# Fitting a minibinder to the helices of restriction endonuclease subunit S

How do you grip a greasy patch that is ringed with charge? That is the problem posed by our site on restriction endonuclease subunit S, from Gammaproteobacteria. Its helices expose leucine, isoleucine, alanine and phenylalanine among lysines and acidic residues, and our 65-residue binder meets them mainly with its first and third helices.

The target sequence: MSWPMVKLGDLVTIKTGRLDANAAEDEGIYPFFTCSRESLNINSYAFDCDAILIAGNGDLNVKHYNGKFNAYQRTYVITVNSSDILNTRYLFYFMDKYIERLRTMSVGGVIKYIKIGMLTDVEIPLPSIIEQKRITAIFNKADYIRKKREQAAKLADDFLRTKFLEMFSNEKMKKYSITKIDDILAHEKNSIRTGPFGSQLLHSEFTESGIAVLGIDNAVKNEFQWGKPRFISQSKYETLKRYTVFPGDVIITIMGTCGRCAIVPDNIPTAINTKHLCCISLDKSKCIPEFLHSYFLTHPLAKEYLAKHSKGAIMDGLNMGVIKHMPFPEFSLEQQCEFVNIKKKINQLKSKLNSSKIDCEYNFTTLCNDIFNMQG

The starting binder: SSGMYRGFLSFDLLIKMIEIAYGDDEEMNKILEKARKLKENPEKSTDEDYEEVFDEFFDRVDKLN

Here is the predicted structure of the unmutated complex.
């Protein structure tokens, strides 16, 4: 049997904050809820209640807080009129899904602001308070499990970073000769390369299919990923073969968002770089691609070098010369392999946690949609 | 090569990660207890002990899907 549907405006009181967003105080002892996803701090409060906070504009979000706080003038502060009729945590889960639905339903996927009528006029399924509490207990447990799996995946990243630094610290580098990236390149011609410049490849020469063209979006997150599809014809590729990337190559962003690093996967189809990437083919007797990836992103020598060469002169960015001169200690291949084997095991665990998280999120979303009659 | 698995900060992070991800599993909790004992008695522990515990964690992870 269906539950009664009741207008939210009949069940709640809706106010807004009164402060400008710049009222925040870093050392404040109370939350200051603005329209950002993160709350700020403040030393005064205007509210002391059990409330649902809804961003009225910007990056729409919903929060639940019980206590003393202040709020931005475009943040809605919603309180239940009777806790015997409507549970505030039940309302939180409903509003979180409702606001998410509003965000995704707009043309172009963006709503600029929430009008008060969108809050007062929405109907909420209103079972008994006992049933509301039972439902919230299920949701709280599912949310806790999801958050714990997320936390474990982040700890896996922290473990790899810490393990790398413990094995390859500056103190441990004292026993190694310092070489350069140029000294660990494959012995083949063109082992460090970028992509075609100027009229060598025109935007008009991109096709709907063919030879893949890699750009910033394929490396910007420090893992290889497919992004916007870009292709060139086979005939065009015949003139650009020197820019081909191969499995195990290391690609680095050198224009735009500089200093990002990814490894070309084993199953890469025929592909070239754009000029925004530097591609490195390594001498694998000196350096393992997965080790260089960790060194580039984590080691103080690499991070300090990149920071020095990325500062100030945006027009200059990074280039192949800068990459060639990056210091690289002569870490033994044995130590590189030991770390890479650990990295492989942790990445497999992360893959299992991510798969389980996606299944958990699907089940949570499905349950929310079934209970709140929201299909999406 | 020796001591690869026993770094004091990284080993603590490994334990925390496994506790959070798999703390409800009875067999994993036995492995966690073994790991805590290694940490409590570092002078009686070898690099091979740490490597064994690391392998046991991931062998169990594989069995748990």
């Amino acid at each position: 049997m269906s539950w009664p549907m009741v207008k939210l405006g009949d069940l709640v009181t809706i106010k807004t904050g009164r402060l400008d967003a710049n009222a925040a105080e870093d050392e404040g002892i109370y939350p200051f809820f603005t329209c950002s996803r993160e709350s700020l701090n403040i030393n005064s409060y205007a509210f002391d209640c059990d409330a649902i906070l809804i961003a009225g504009n910007g990056d729409l979000n919903v929060k639940h807080y019980n206590g003393k706080f202040n709020a931005y003038q475009r943040t809605y502060v919603i309180t239940v009129n009777s806790s015997d009729i409507l549970n505030t945590r039940y309302l939180f889960y409903f509003m979180d899904k409702y606001i998410e639905r509003l965000r995704t339903m707009s043309v172009g996927g963006v709503i600029k602001y929430i009008k008060i009528g969108m809050l007062t006029d929405v109907e909420i399924p209103l079972p008994s308070i006992i049933e509301q509490k039972r439902i919230t207990a299920i949701f709280n447990k599912a949310d806790y499990i999801r958050k714990k799996r997320e936390q474990a995946a982040k700890l896996a990243d922290d473990f790899l970073r810490t393990k790398f630094l413990e094995m390859f610290s500056n103190e441990k580098m004292k026993k190694y000769s310092i070489t350069k990236i140029d000294d660990i390149l494959a012995h083949e011609k063109n082992s460090i390369r970028t992509g075609p410049f100027g009229s060598q490849l025109l935007h008009s020469e991109f096709t709907e299919s063919g030879i893949a063209v890699l750009g910033i979006d394929n490396a910007v997150k420090n893992e290889f990923q497919w992004g916007k599809p870009r292709f060139i014809s086979q005939s065009k590729y015949e003139t650009l073969k020197r820019y081909t990337v191969f499995p195990g190559d290391v690609i680095i962003t050198i224009m735009g968002t500089c200093g990002r690093c990814a490894i070309v996967p084993d199953n890469i189809p025929t592909a070239i770089n754009t000029k925004h990437l530097c591609c490195i083919s390594l001498d694998k007797s000196k350096c393992i691609p997965e080790f260089l990836h960790s060194y580039f992103l984590t080691h103080p020598l690499a991070k300090e070098y990149l920071a020095k060469h990325s500062k100030g002169a945006i027009m200059d960015g990074l280039n192949m010369g800068v990459i060639k001169h990056m210091p690289f200690p002569e870490f033994s291949l044995e130590q590189q392999c030991e770390f890479v084997n650990i990295k492989k095991k942790i990445n497999q665990l992360k893959s299992k946690l991510n798969s389980s998280k996606i299944d958990c999120e699907y089940n949570f979303t499905t349950l929310c949609n079934d209970i709140f009659n929201m299909q999406g | 090569s020796s001591g690869m698995y026993r770094g004091f900060l990284s080993f603590d992070l490994l334990i925390k990660m496994i506790e959070i991800a798999y703390g409800d599993d009875e067999e994993m909790n036995k492995i966690l207890e073994k790991a805590r004992k290694l940490k409590e008695n570092p002078e009686k522990s070898t690099d091979e002990d740490y490597e064994e515990v690391f392998d046991e964690f991931f062998d169990r992870v594989d069995k748990l899907n």

Every structure and binding effect here is a computed estimate that experiments would have to confirm. Each round edits the best design so far, which we call the reference.

## Alanine 21 to methionine, phenylalanine 58 to leucine

We begin with binder Ala21, which grazes target Ala152 and Leu353, and binder Phe58, which rests on target Lys345, Ile346 and Leu349. With methionine and leucine in their places, the predicted interaction is strengthened, and this becomes the reference.

Met21 now packs against the residues that alanine only grazed, while Leu58 keeps just Lys345. The longer methionine probably fills a hydrophobic gap, though we cannot divide the credit.

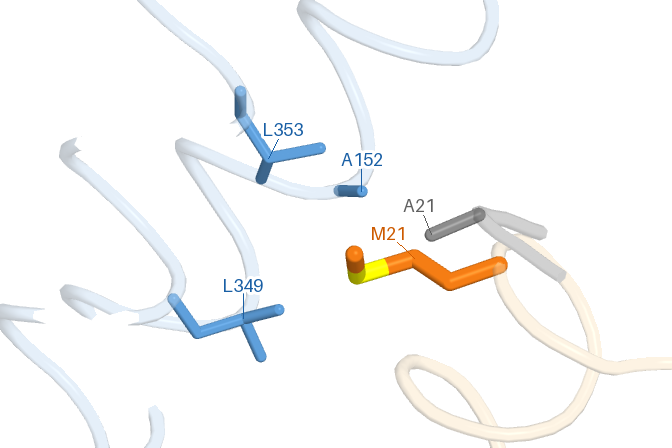
Alanine 21 to methionine beside target Ala152, Leu349 and Leu353, with the old side chain gray, the new one orange and target residues blue. Here and below, any dashes link polar atoms that lie close in one sampled model; the description keeps to bonds found in a majority of the models.

## Serine 10 to arginine

Binder Ser10 sits against target Phe159, Thr162 and Lys163, and hydrogen-bonds to Glu166. The arginine variant falls far below the reference in predicted binding.

It has no reliable pose to inspect. Arginine might seem a natural partner for glutamate, but it is probably too large for this snug spot.

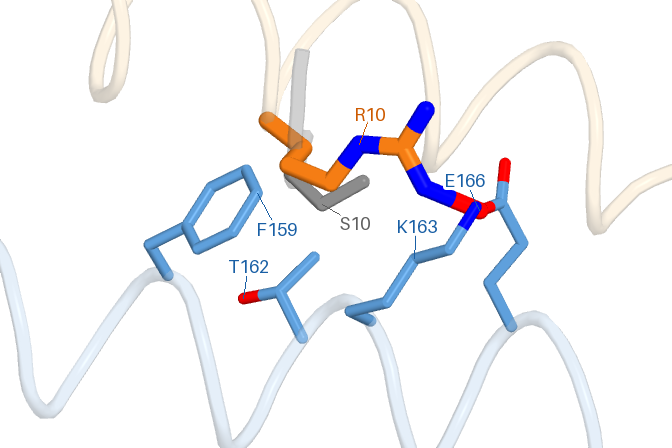
Serine 10 to arginine, with target Phe159, Thr162, Lys163 and Glu166.

## Leucine 13 to lysine, asparagine 65 to tryptophan

Binder Leu13 lies on target Asp158 and Phe159, and the terminal Asn65 touches target Lys352. The sequence containing lysine and tryptophan is predicted to bind much more loosely.

The model cannot place it confidently. A charge beside the phenylalanine could be costly, as could a bulky ring at the terminus.

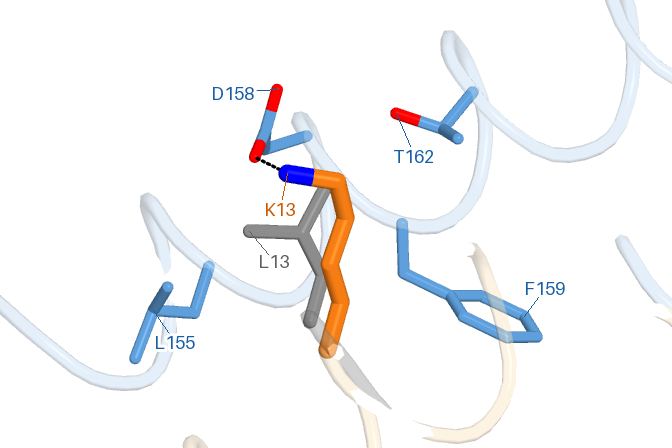
Leucine 13 to lysine, with target Leu155, Asp158, Phe159 and Thr162.

## Serine 2 to tryptophan, serine 10 to histidine

Binder Ser2 brushes target Lys172, while Ser10 nestles by target Phe159 and bonds to Glu166. Computed binding by the tryptophan and histidine variant trails the reference badly.

Again, no dependable pose emerges. Both larger replacements for Ser10 fare poorly, which suggests limited room, although tryptophan may contribute here.

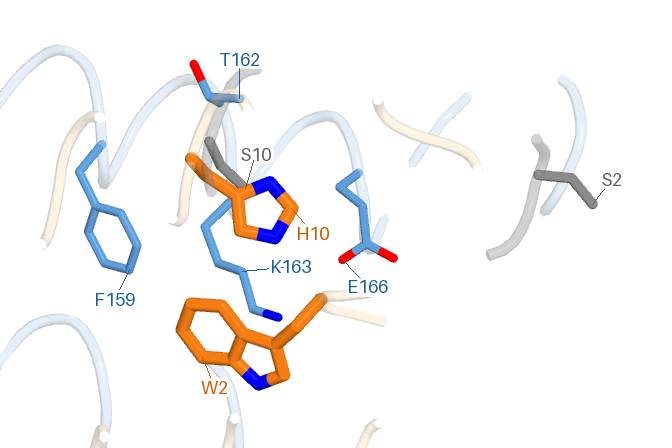
Serine 10 to histidine, made with serine 2 to tryptophan, with target Phe159, Thr162, Lys163 and Glu166 drawn.

## Methionine 17 to leucine

Binder Met17, in the first helix, contacts target Leu155, Ala156 and Leu349. Edit it to leucine, and the binder is expected to hold the target far more strongly. We carry this forward.

Leu17 keeps those partners and adds target Ala152. Elsewhere, binder Lys16 gains target Leu155, binder Phe54 gains target Lys163, and binder Leu58 moves from target Lys345 to Ile342. Both side chains are hydrophobic, so shape is the likely explanation: branched, less flexible leucine seems to seat the helix better.

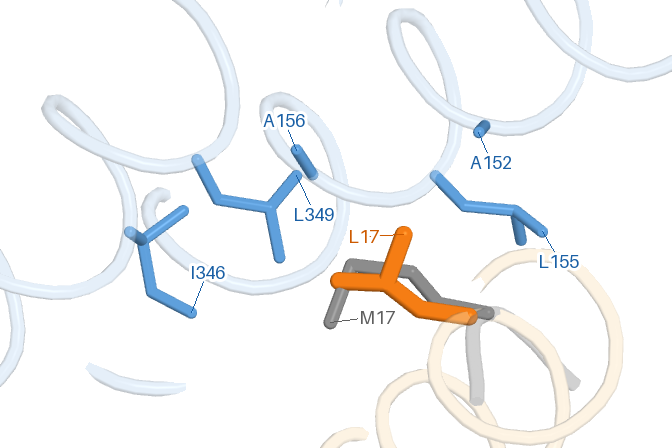
Methionine 17 to leucine, with target Ala152, Leu155, Ala156, Ile346 and Leu349.

## Tyrosine 5 to glutamine, lysine 16 to tyrosine

Binder Tyr5 has no lasting target contact in the reference, and binder Lys16 leans on target Leu155. With glutamine and tyrosine respectively, the modelled interaction is greatly weakened.

The pose is too uncertain to show why. A rigid ring may fit less well than lysine's flexible stem, or Tyr5 may support the binder's own fold.

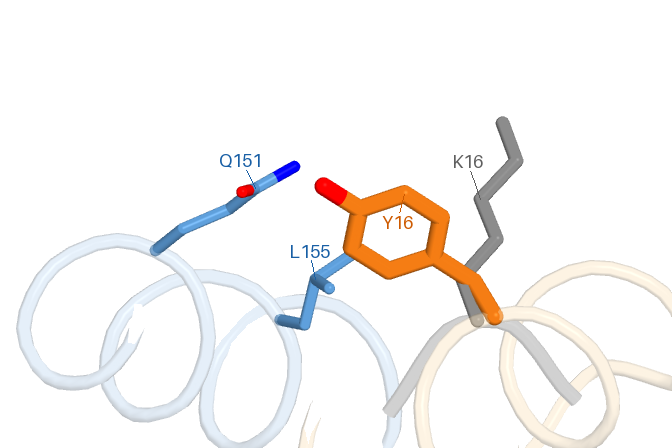
Lysine 16 to tyrosine, laid onto the earlier design's pose, with target Gln151 and Leu155.

## Leucine 9 to asparagine, asparagine 65 to leucine

Binder Leu9 touches target Thr162 and makes a backbone hydrogen bond to Glu166. Binder Asn65 hydrogen-bonds to target Lys345 and Lys352. Swapping the two residues roughly matches the reference in predicted binding, so the reference stays.

Asn9 only skims its neighbors, and Leu65 settles on target Gln348 and Leu349. Binder Asp59 loses its salt bridge to target Lys345, and binder Leu64 its backbone bond to target Lys352. New packing may offset the lost polar contacts.

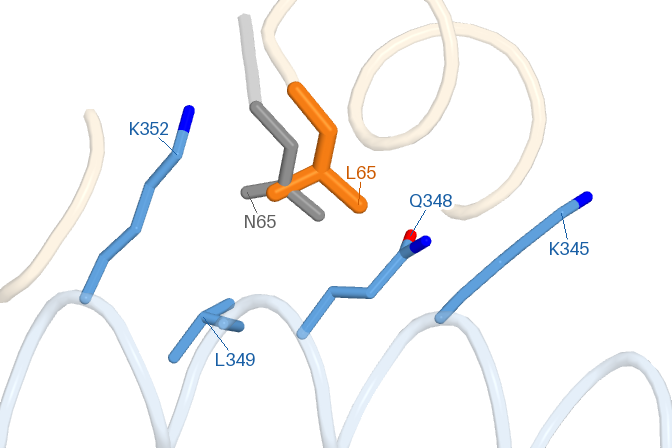
Asparagine 65 to leucine, with target Lys345, Gln348, Leu349 and Lys352.

## Glutamate 33 to alanine, valine 61 to isoleucine

Binder Glu33, in the second helix, has no steady target partner, and binder Val61 just reaches target Leu349. The sequence containing alanine and isoleucine is predicted to bind more tightly, and becomes the reference.

Ala33 also lacks a partner, and Ile61 lightly touches target Lys345 and Ile346. Farther away, binder Arg6 gains packing on target Glu166 and a salt bridge to Glu171, while binder Asn65 hydrogen-bonds to target Gln348. The edited residues' own contacts explain little, so the benefit may be indirect.

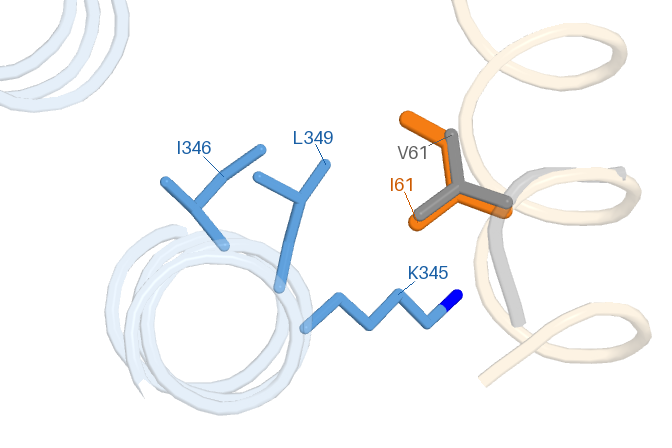
Valine 61 to isoleucine, with target Lys345, Ile346 and Leu349.

## Leucine 13 to lysine, leucine 58 to serine

Binder Leu13 now covers target Asp158, Phe159 and Thr162, and binder Leu58 rests on target Ile342. Predicted binding by the lysine and serine variant lags far behind the reference.

Lys13 keeps the same neighbors, and Ser58 hydrogen-bonds to target Lys345. Binder Ile61 gains target Leu349, and binder Asp62 forms a salt bridge with Lys345. However, binder Leu17 loses Leu349, and Arg6 loses both target glutamates. The new polar bonds apparently cannot repay the loss of two hydrophobic side chains, though neither edit is tested alone.

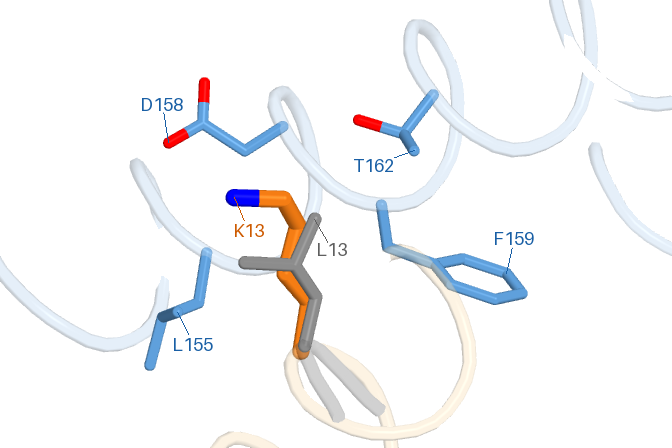
Leucine 13 to lysine, with target Leu155, Asp158, Phe159 and Thr162.

## Leucine 13 to isoleucine, isoleucine 15 to arginine

Binder Leu13 still lies across target Asp158, Phe159 and Thr162, while binder Ile15 makes no regular target contact. Edit them to isoleucine and arginine, and the binder is expected to bind more strongly. Both edits join the reference.

Ile13 extends its packing to target Leu155, Arg15 finds no partner, and binder Arg6 stops packing on target Glu166. Broader hydrophobic coverage is a plausible reason, but arginine could also help by replacing a greasy side chain outside the interface.

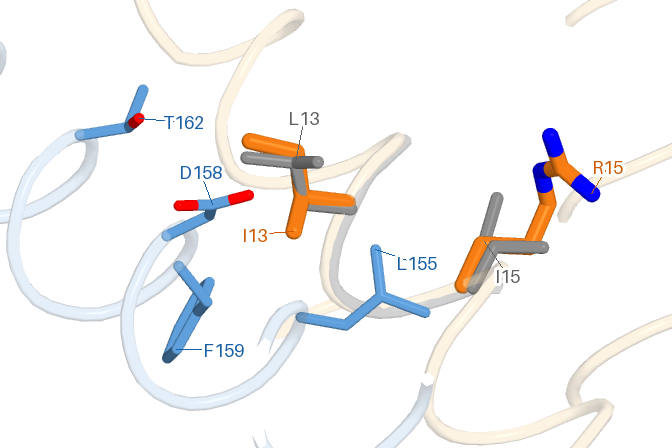
Leucine 13 to isoleucine, made with isoleucine 15 to arginine, with target Leu155, Asp158, Phe159 and Thr162 drawn.

## Leucine 17 to methionine, tyrosine 22 to arginine

Binder Leu17 spans target Ala152, Leu155, Ala156 and Leu349, and binder Tyr22 also meets Leu349. In the methionine and arginine variant, the computed interaction is sharply weakened.

The binder shifts. Met17 trades Ala152 and Leu349 for target Phe159, Arg22 has no stable contact, and the packing that leucine earlier brought to binder Lys16, Phe54 and Leu58 is undone. This fits a preference for leucine at 17, although losing tyrosine may add to the cost.

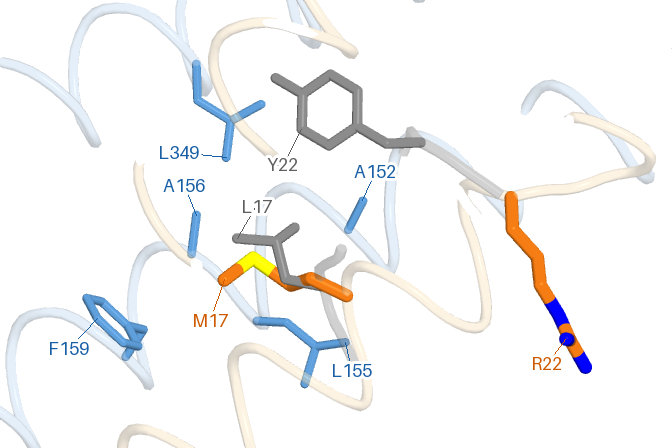
Leucine 17 to methionine, made with tyrosine 22 to arginine, with target Ala152, Leu155, Ala156, Phe159 and Leu349 drawn.

## Methionine 21 to aspartate, asparagine 65 to glutamate

Binder Met21 sits among target Ala152, Leu349 and Leu353. Binder Asn65 touches target Gln348 and hydrogen-bonds to Lys345 and Lys352. The aspartate and glutamate variant greatly underperforms the reference in the prediction.

No trustworthy pose results. Burying aspartate among hydrocarbon side chains is a likely penalty, since its charge must shed water, but glutamate's share is unknown.

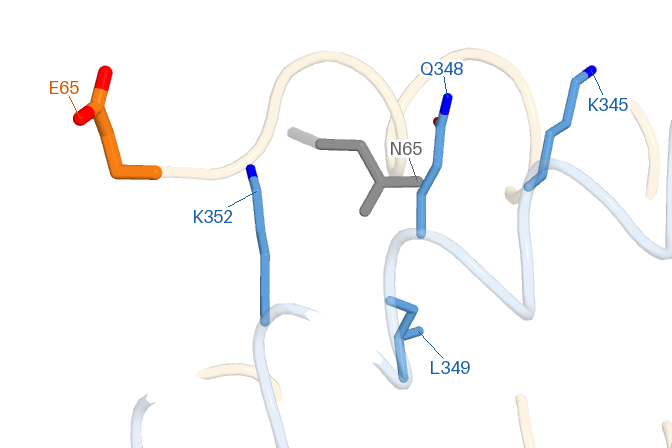
Asparagine 65 to glutamate, laid onto the earlier design's pose, with target Lys345, Gln348, Leu349 and Lys352.

## Methionine 21 to tyrosine, asparagine 65 to glutamine

Here the same binder residues, Met21 in its hydrophobic niche and Asn65 between the target lysines, receive uncharged replacements. The sequence containing tyrosine and glutamine is predicted to bind far more loosely.

Tyr21 keeps target Leu349 and Leu353 but loses Ala152, which binder Ile20 picks up. Gln65 retains only target Gln348, and binder Leu64 loses its backbone bond to target Lys352, although binder Asp62 gains a salt bridge to Lys345. Poor ring fit and lost hydrogen bonds could both matter.

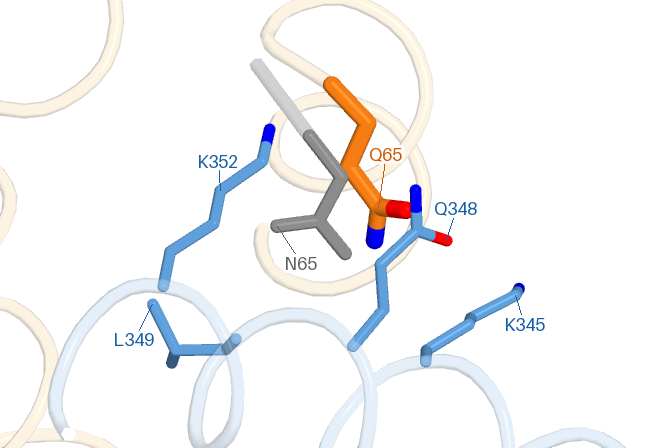
Asparagine 65 to glutamine, with target Lys345, Gln348, Leu349 and Lys352.

## What this target wants

The best design overall is the reference established by leucine 13 to isoleucine with isoleucine 15 to arginine. It also carries Leu17, Met21, Ala33, Leu58 and Ile61. Its modelled interface is confident, and its predicted binding far exceeds that of the starting design.

Its sequence: SSGMYRGFLSFDILRKLIEIMYGDDEEMNKILAKARKLKENPEKSTDEDYEEVFDEFLDRIDKLN

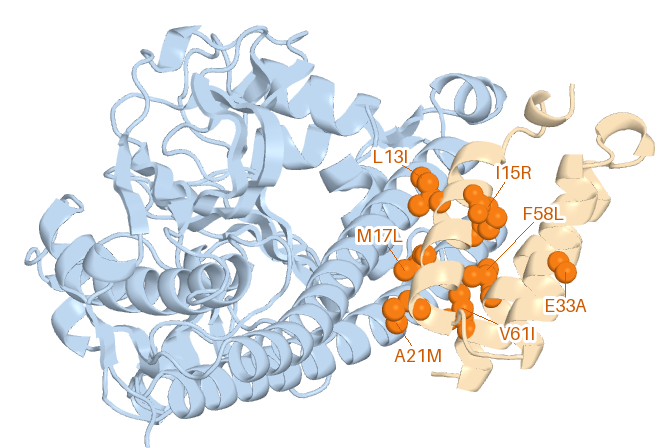
The final complex, with the target pale blue, the binder pale orange and side chains that differ from the start as orange spheres.

The predictions favor an aliphatic stripe along the binder's first helix: Ile13 over target Leu155 and Phe159, Leu17 between target Ala152, Ala156 and Leu349, and flexible Met21 reaching target Leu353. Leucine at 17 has the clearest support, because that edit is tested alone. From the third helix, binder Phe54 and Leu58 cover target Ile342.

At the edges, the models favor a small serine at binder position 10, bonded to target Glu166. The best design also pairs binder Asp59 with target Lys345, and uses binder Leu64 and Asn65 for hydrogen bonds to target Lys352, although a variant with leucine at 65 does about as well.

The predictions argue against bulk at binder position 10 and, less certainly because those edits come in pairs, against charge at 13, 21 or 22, serine at 58, and tyrosine at 16 or 21. Here they reward closely fitting hydrophobic side chains, with polar groups kept to the rim.